# A minibinder against a Micromonospora Big-1 domain protein

The starting design was a 63-residue minibinder that lay strand against strand with its target, a Big-1 domain-containing protein from Micromonospora. Nothing was measured in the lab: all structures and outcomes were computed predictions.

Target sequence: MSTMKRRRCTGLLALMLAGGLVGPLGGCSGGCAETVLEVSPVEVDDVTAPLTVDARLTRDGRPVAGVTVTLAVMVVGPNNAHSEAMFYATTDADGRASVTRPGGVARLSPTNHQVTAYSAYFQPMNKIDGAHLCWSSVSAPITCRTSAGSGPCPVRTPT

Starting binder: MIKKEIEGGVEFEFDDGYILNIYYDDNGEIDEVIIYDTVEDYFFVVYADFKNDEDAIKYKNLF

Predicted starting complex, target first:
């Protein structure tokens, strides 16, 4: 009921889950099978080189293949402004979903913003292999290497 | 810039290949802002409070 309802949920849910924030089908009232999303920190050596983010989805230690995962890159700016650049990917036979952005961190960051992290979201609307799978999400940092070592990615300046 | 009405809001199409969608709640306040990059085929969900359409357009111009 808080700030979550105002923008993020509508935008994300409108693209992933048409009107179905929580178990809209009633079938979810009986519980869900747990899933695990795993992501790793990403360190970027060159902000213009291709950026790859990926996630692995498992259930009981086994890959969940052929399903859609959302990979979202967080960009943060002043005055609590922030955005998630959203990408959809389908898990492979090993449960891995991946997206590569040819323009790298540099092309994802608006002026006066910086890339900070990425998240993976798994929000199925239907049964998979005869079961309702739990929603899951996870985040990891994206950092950049500078002459001083690994740290925050640069704030994009106006050109 | 081309403005057109859409269900629940307005859409602004820009010459640089970005599209800005603004959605309103039942009180006419901005509820959701989405920016599409039609050249690289992805979108941003924007989490910021905008007072009016002009504020959202100014934010889009940072892209």
């Amino acid at each position: 009921m808080s700030t979550m309802k105002r923008r993020r949920c509508t935008g994300l849910l409108a693209l992933m889950l048409a009107g179905g924030l929580v178990g809209p089908l009633g079938g979810c009232s009986g519980g869900c099978a747990e899933t695990v999303l795993e992501v790793s920190p990403v360190e970027v050596d060159d902000v213009t080189a291709p950026l790859t983010v990926d996630a692995r989805l498992t259930r009981d230690g086994r890959p969940v293949a052929g399903v859609t995962v959302t990979l979202a890159v967080m960009v943060v700016g002043p005055n609590n402004a922030h955005s998630e650049a959203m990408f959809y990917a389908t898990t492979d036979a090993d449960g891995r979903a991946s997206v590569t952005r040819p323009g790298g961190v540099a092309r994802l960051s608006p002026t006066n913003h910086q890339v900070t992290a990425y998240s993976a979201y798994f929000q199925p609307m239907n049964k998979i292999d005869g079961a309702h799978l739990c929603w899951s999400s996870v985040s990891a940092p994206i950092t950049c290497r500078t002459s001083a070592g690994s740290g925050p990615c640069p704030v994009r300046t106006p050109t | 810039m081309i403005k057109k009405e859409i269900e629940g809001g307005v859409e602004f199409e820009f010459d640089d290949g970005y599209i800005l969608n603004i959605y309103y709640d039942d009180n006419g306040e901005i509820d959701e802002v989405i920016i599409y990059d039609t050249v690289e085929d992805y979108f941003f969900v924007v989490y910021a409070d905008f007072k009016n359409d002009e504020d959202a357009i100014k934010y889009k111009n940072l892209f």

The binder's fifth strand paired with the target's backbone at His82, Glu84 and Met86. At one end, binder Glu40 formed salt bridges with target Arg101 and Arg107. Binder Tyr59, Leu62 and Phe63, in and just after the helix, met the target loop from Pro110 to His113. Each design was made from, and compared with, the best one so far, called the template.

## 1. Position 42

With phenylalanine in place of Tyr42, the binder bound more favorably than the starting design in the modelled complex, and became the template. The ring still lay against target Ala85, Phe87 and Leu108 but left Arg101. That largely nonpolar patch probably suited a ring without a hydroxyl.

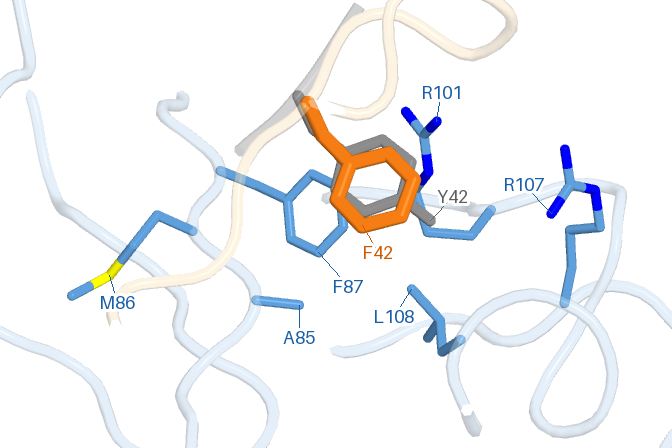
Phenylalanine (orange) in place of Tyr42 (gray), with target residues including Ala85, Phe87 and Leu108 in blue. In every panel, a dashed line is a polar contact in that particular model; the text follows the consensus of the predictions, so the two can differ.

## 2. Position 47

The binder carrying valine in place of Tyr47 was predicted to outperform the template, and replaced it. Valine kept the backbone pairing with target His82 but gave up tyrosine's contacts with Glu84. The whole binder shifted, bringing its Phe63 against target His113 as its Tyr59 let go. Valine's preference for strands may have helped, though the contacts offered no clear explanation.

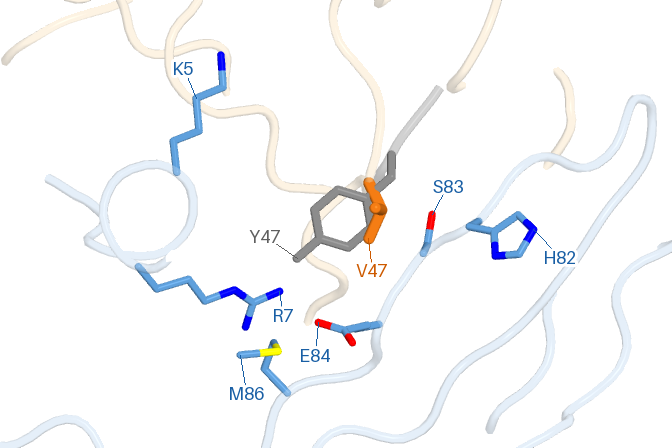
Valine in place of Tyr47, near target His82, Ser83 and Glu84.

## 3. Positions 43 and 44

With arginine in place of Phe43 and tryptophan in place of Phe44, the binder showed a computed gain in affinity, and both were carried forward. Arginine kept the backbone pairing with target Met86 but lost the packing there and on Tyr88. Tryptophan rested against target Leu108 and hydrogen-bonded to its backbone. The pose shifted again, and binder Asp37 gained a salt bridge with target Arg107. This design alone could not apportion the credit.

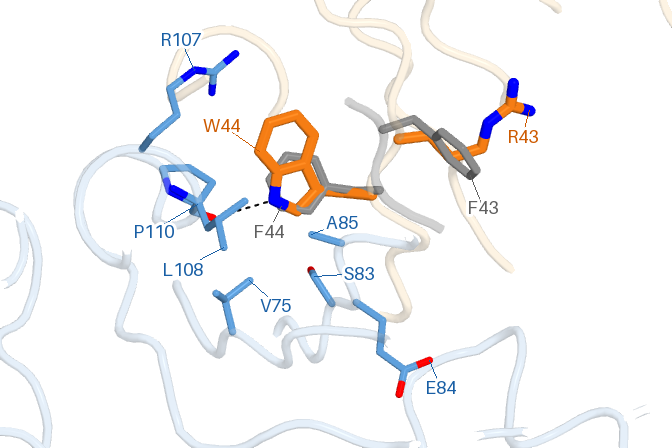
Arginine and tryptophan in place of Phe43 and Phe44, with target Glu84, Ala85 and Leu108.

## 4. Position 49

Glutamate in place of Asp49 made a weaker binder by the model's reckoning, so the template stood. The backbone of Asp49 had hydrogen-bonded to target Asn79, whereas glutamate found no lasting contact, and binder Ala48 and Phe50 left Asn79 too. With the charge unchanged, the shorter side chain presumably mattered for the loop's shape.

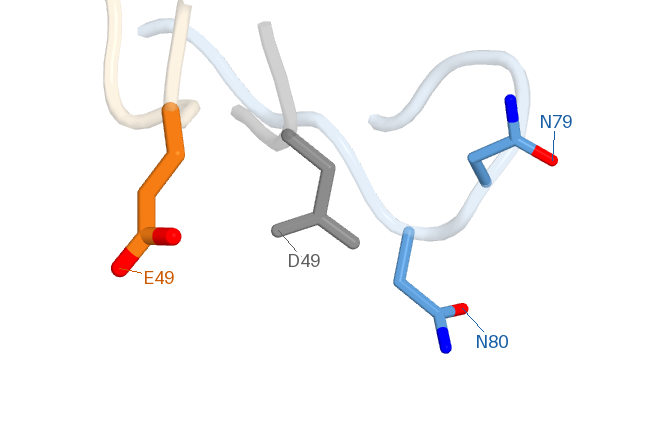
Glutamate in place of Asp49, with target Asn79 and Asn80.

## 5. Position 32

The design with aspartate in place of Glu32 was expected to bind about as well as the template, and was not kept. Glu32 had only grazed target Ala18 and Gly19, so the shorter acid, which made no stable contact, apparently had little to lose.

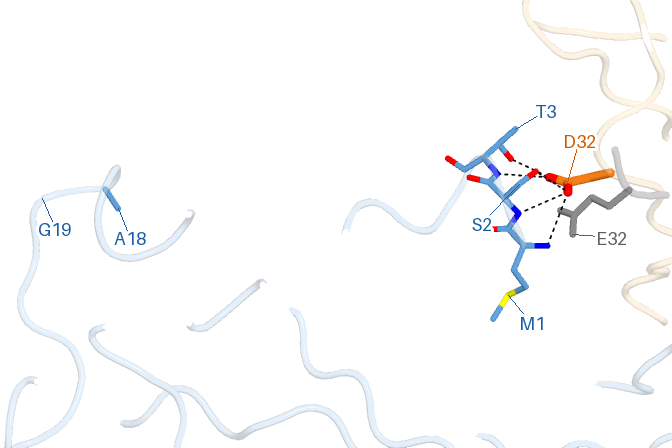
Aspartate in place of Glu32, with target Thr3, Ala18 and Gly19.

## 6. Position 43

Tyrosine in place of Arg43 left modelled binding about as favorable as before, and arginine stayed. The ring added packing against target Met86 and Tyr88 and a hydrogen bond to Tyr88, to no evident benefit. The backbone pairing with Met86, common to both, seemed to be what counted.

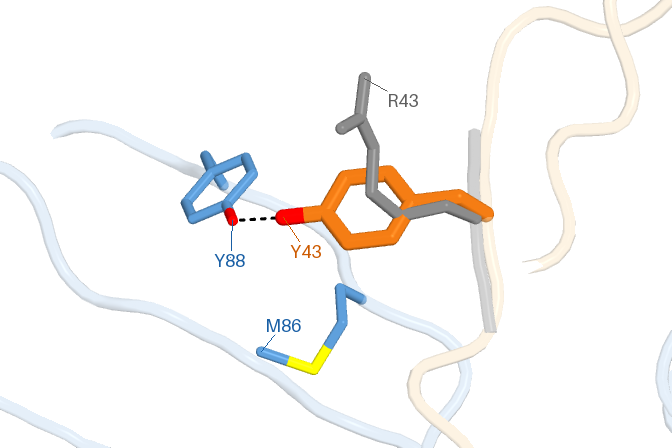
Tyrosine in place of Arg43, beside target Met86 and Tyr88.

## 7. Position 46

Carrying threonine in place of Val46, the binder surpassed the template in predicted binding and took its place. Threonine, much like valine in shape, kept the packing against target Ser83 and added a hydrogen bond to it. Giving that serine a polar partner probably explained the gain.

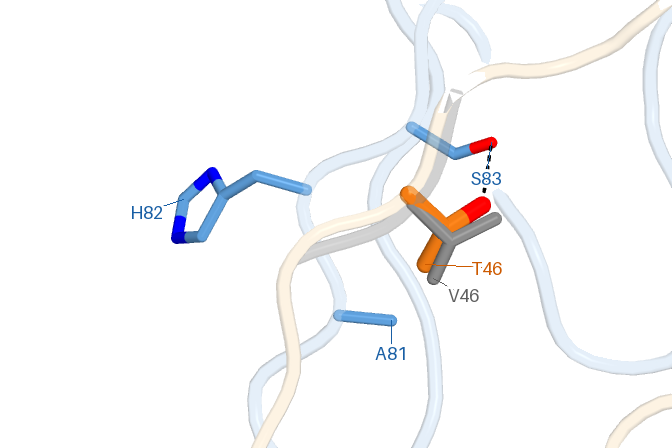
Threonine in place of Val46, with target Ala81, His82 and Ser83.

## 8. Position 44

Putting phenylalanine back in place of Trp44 brought a large loss in computed affinity, and tryptophan stayed. Phenylalanine touched target Val75, Ser83, Ala85, Leu108 and Pro110 but had no hydrogen-bond donor for the Leu108 backbone. Binder Thr46 also lost its hold on target Ser83. Nonpolar packing apparently could not replace those bonds.

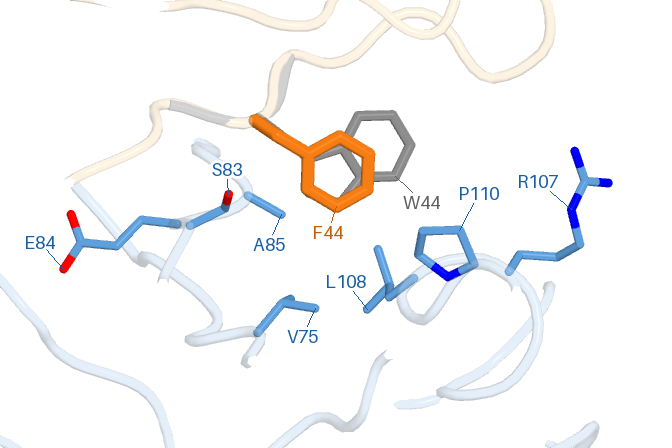
Phenylalanine in place of Trp44, among target Val75, Ala85, Leu108 and Pro110.

## 9. Positions 37 and 62

Asparagine in place of both Asp37 and Leu62 gave a far weaker binder in the prediction, and neither was kept. In the template, Asp37 had paired with target Arg107, and Leu62 had nestled against target Pro78, Thr111 and His113. The new binder could not be placed reliably, so its contacts were unknown and neither substitution could be singled out.

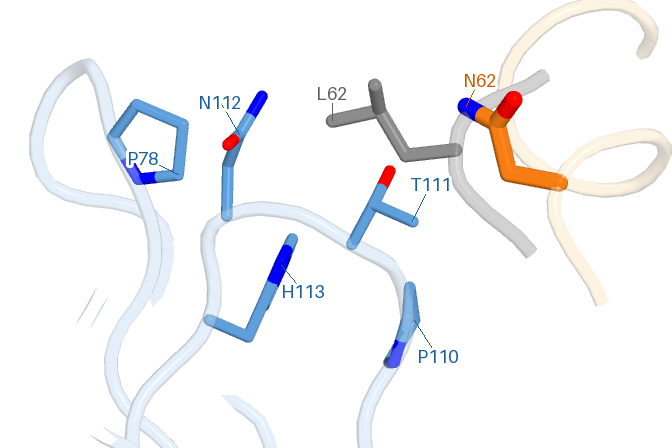
Asparagine in place of Leu62, with target Pro78, Thr111 and His113.

## 10. Position 44

The design with tyrosine in place of Trp44 was expected to bind less tightly than the template, and was set aside. Tyrosine preserved the hydrogen bond to the backbone of target Leu108 but not the packing against that residue. The loss was smaller than with phenylalanine, suggesting that both the bond and the broad indole ring contributed.

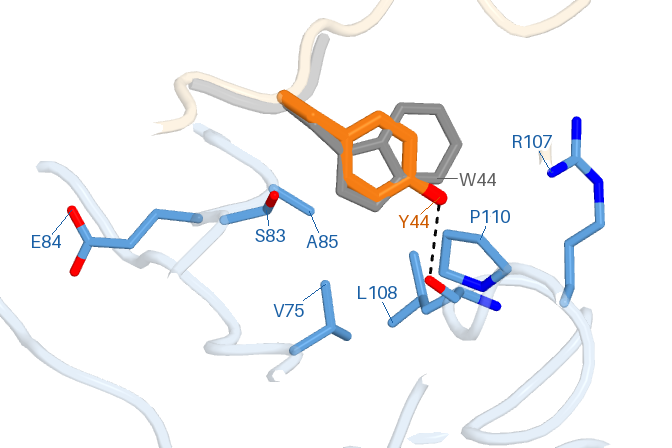
Tyrosine in place of Trp44, among target Val75, Ser83, Ala85 and Leu108.

## 11. Position 48

With leucine in place of Ala48, binding in the modelled complex was far less favorable, and alanine stayed. Leucine still touched target Ala81 but not Asn79, and the hydrogen bonds from binder Trp44 and Thr46 to the target disappeared. The extra bulk may have pushed the adjoining strand out of position.

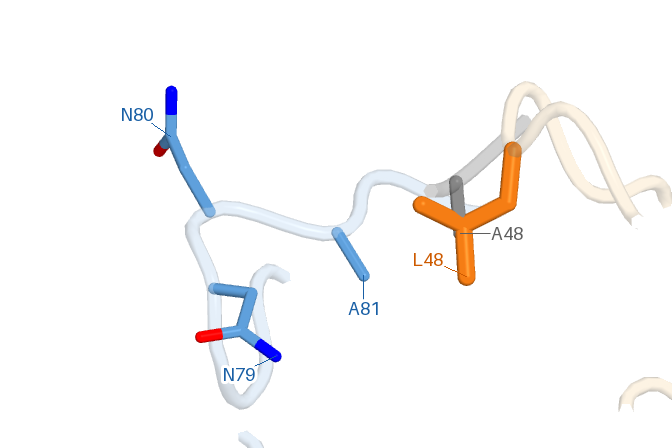
Leucine in place of Ala48, with target Asn79, Asn80 and Ala81.

## 12. Position 62

The binder carrying alanine in place of Leu62 was predicted to fall far short of the template, and was dropped. Leucine had packed against target Pro78, Thr111 and His113 while its backbone bonded to Thr111. Alanine merely brushed Thr111 and Asn112, and binder Ala48 lost its contacts too, as though leucine had anchored this whole end.

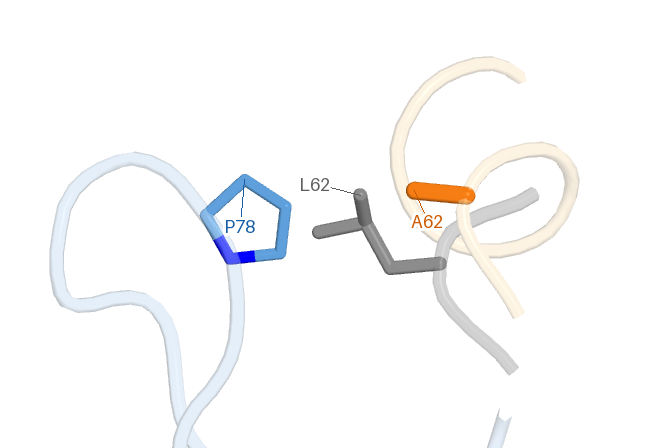
Alanine in place of Leu62, with target Pro78 and the old binder laid onto the new pose.

## 13. Position 18

With phenylalanine in place of Tyr18, computed affinity was about level, and the template was unchanged. Removing the hydroxyl cost a hydrogen bond to target Arg107 and left only a glancing contact. That bond was perhaps dispensable because binder Asp37 and Glu40 already engaged the arginine.

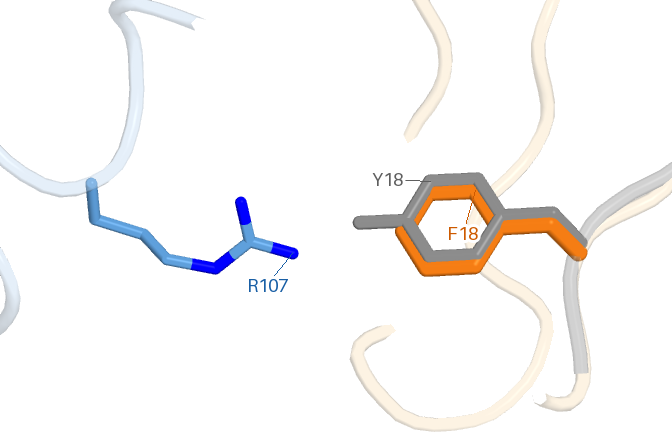
Phenylalanine in place of Tyr18, with target Arg107.

## 14. Position 62

Valine in place of Leu62 was reckoned by the model to make a far weaker binder, so leucine stayed. The backbone bonds to target Thr111 survived, but the packing against Pro78, Thr111 and His113 did not. Being nonpolar was apparently not enough without leucine's reach.

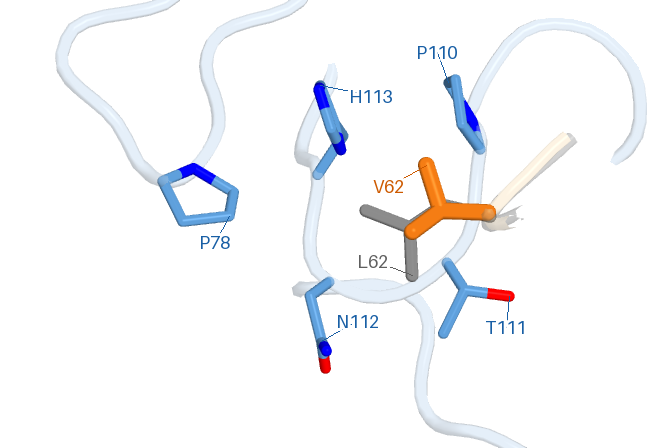
Valine in place of Leu62, with target Pro78, Thr111 and His113.

## 15. Positions 49 and 63

The design with tyrosine in place of Asp49 and methionine in place of Phe63 was expected to bind far less tightly, and was discarded. Tyrosine lost aspartate's hydrogen bonds to target Asn79 and Asn80, while methionine lay against target Pro110 as phenylalanine had. That pointed toward position 49, as did the earlier glutamate, but methionine was never tested alone.

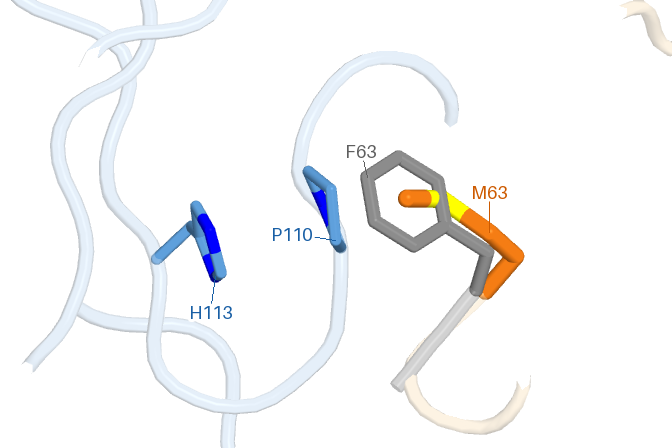
Methionine in place of Phe63, with target Pro110 and His113.

## 16. Position 40

Serine in place of Glu40 made modelled binding much less favorable, and glutamate stayed. Salt bridges to target Arg101 and Arg107 gave way to a hydrogen bond with Arg107, and binder Trp44 lost its packing against target Leu108. A short, neutral side chain was probably a poor match for this positive patch.

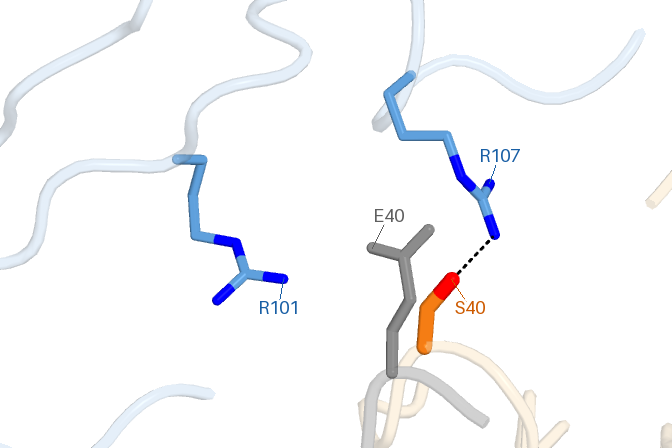
Serine in place of Glu40, with target Arg101 and Arg107.

## 17. Position 62

Carrying lysine in place of Leu62, the binder underperformed the template in predicted binding and was not kept. Like valine, lysine retained the backbone bonds to target Thr111 but lost the packing. Its milder penalty might reflect a longer chain that suits a helix, though the contacts did not explain the difference.

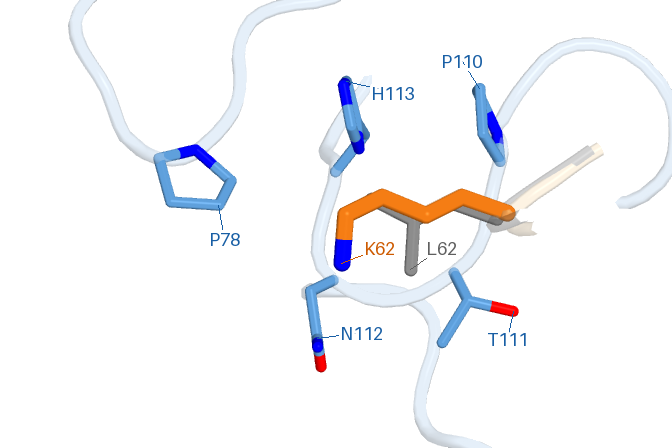
Lysine in place of Leu62, with target Pro78, Thr111 and His113.

## 18. Position 50

Isoleucine in place of Phe50 caused a large drop in computed affinity, and the template stood. The ring had rested on target Asn79, whereas isoleucine made no persistent contact, and binder Trp44, Thr46 and Ala48 each lost some of their former packing. A flat aromatic face may have suited the asparagine's amide and steadied the binder's loop.

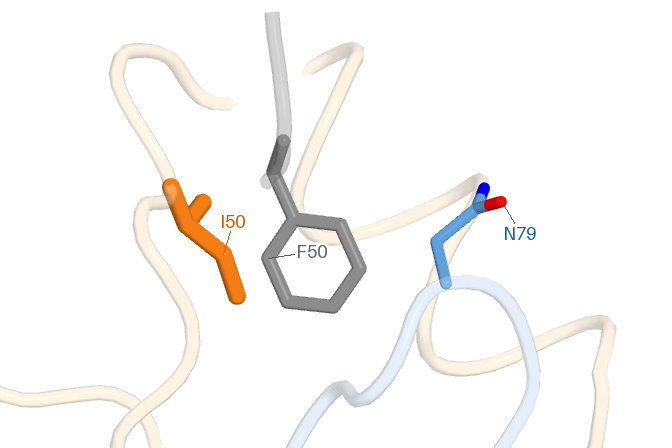
Isoleucine in place of Phe50, with target Asn79.

## The final design and what the target favored

Design 7 was the best overall, with a confidently modelled interface and far better predicted binding than the start. It carried phenylalanine in place of Tyr42, arginine in place of Phe43, tryptophan in place of Phe44, threonine in place of Val46 and valine in place of Tyr47.

Final binder: MIKKEIEGGVEFEFDDGYILNIYYDDNGEIDEVIIYDTVEDFRWVTVADFKNDEDAIKYKNLF

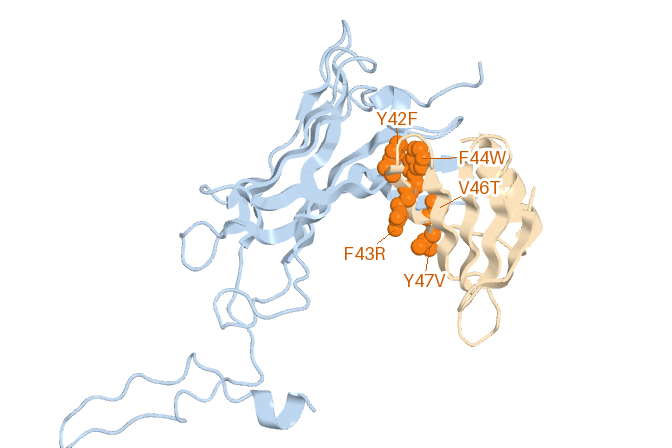
The final complex, with the target pale blue, the binder pale orange and the side chains that differ from the start as orange spheres.

The predictions favored a binder strand whose positions 43, 45 and 47 paired with the backbone of target Met86, Glu84 and His82. Along it they preferred phenylalanine at 42 for the nonpolar patch, tryptophan at 44 to pack against and hydrogen-bond to target Leu108, threonine at 46 for target Ser83, and valine over tyrosine at 47. Around the strand they favored an acid at 40 facing the target's arginines, a small residue at 48 followed by aspartate and an aromatic ring near target Asn79, and leucine at 62 against target Pro78, Thr111 and His113.

Binder positions 18, 32 and 43 tolerated the alternatives tried. The changes to avoid, by these predictions, were removing the charge at 40, shrinking the ring at 44, adding bulk at 48 or 49, losing the ring at 50, and putting a shorter or charged side chain at 62.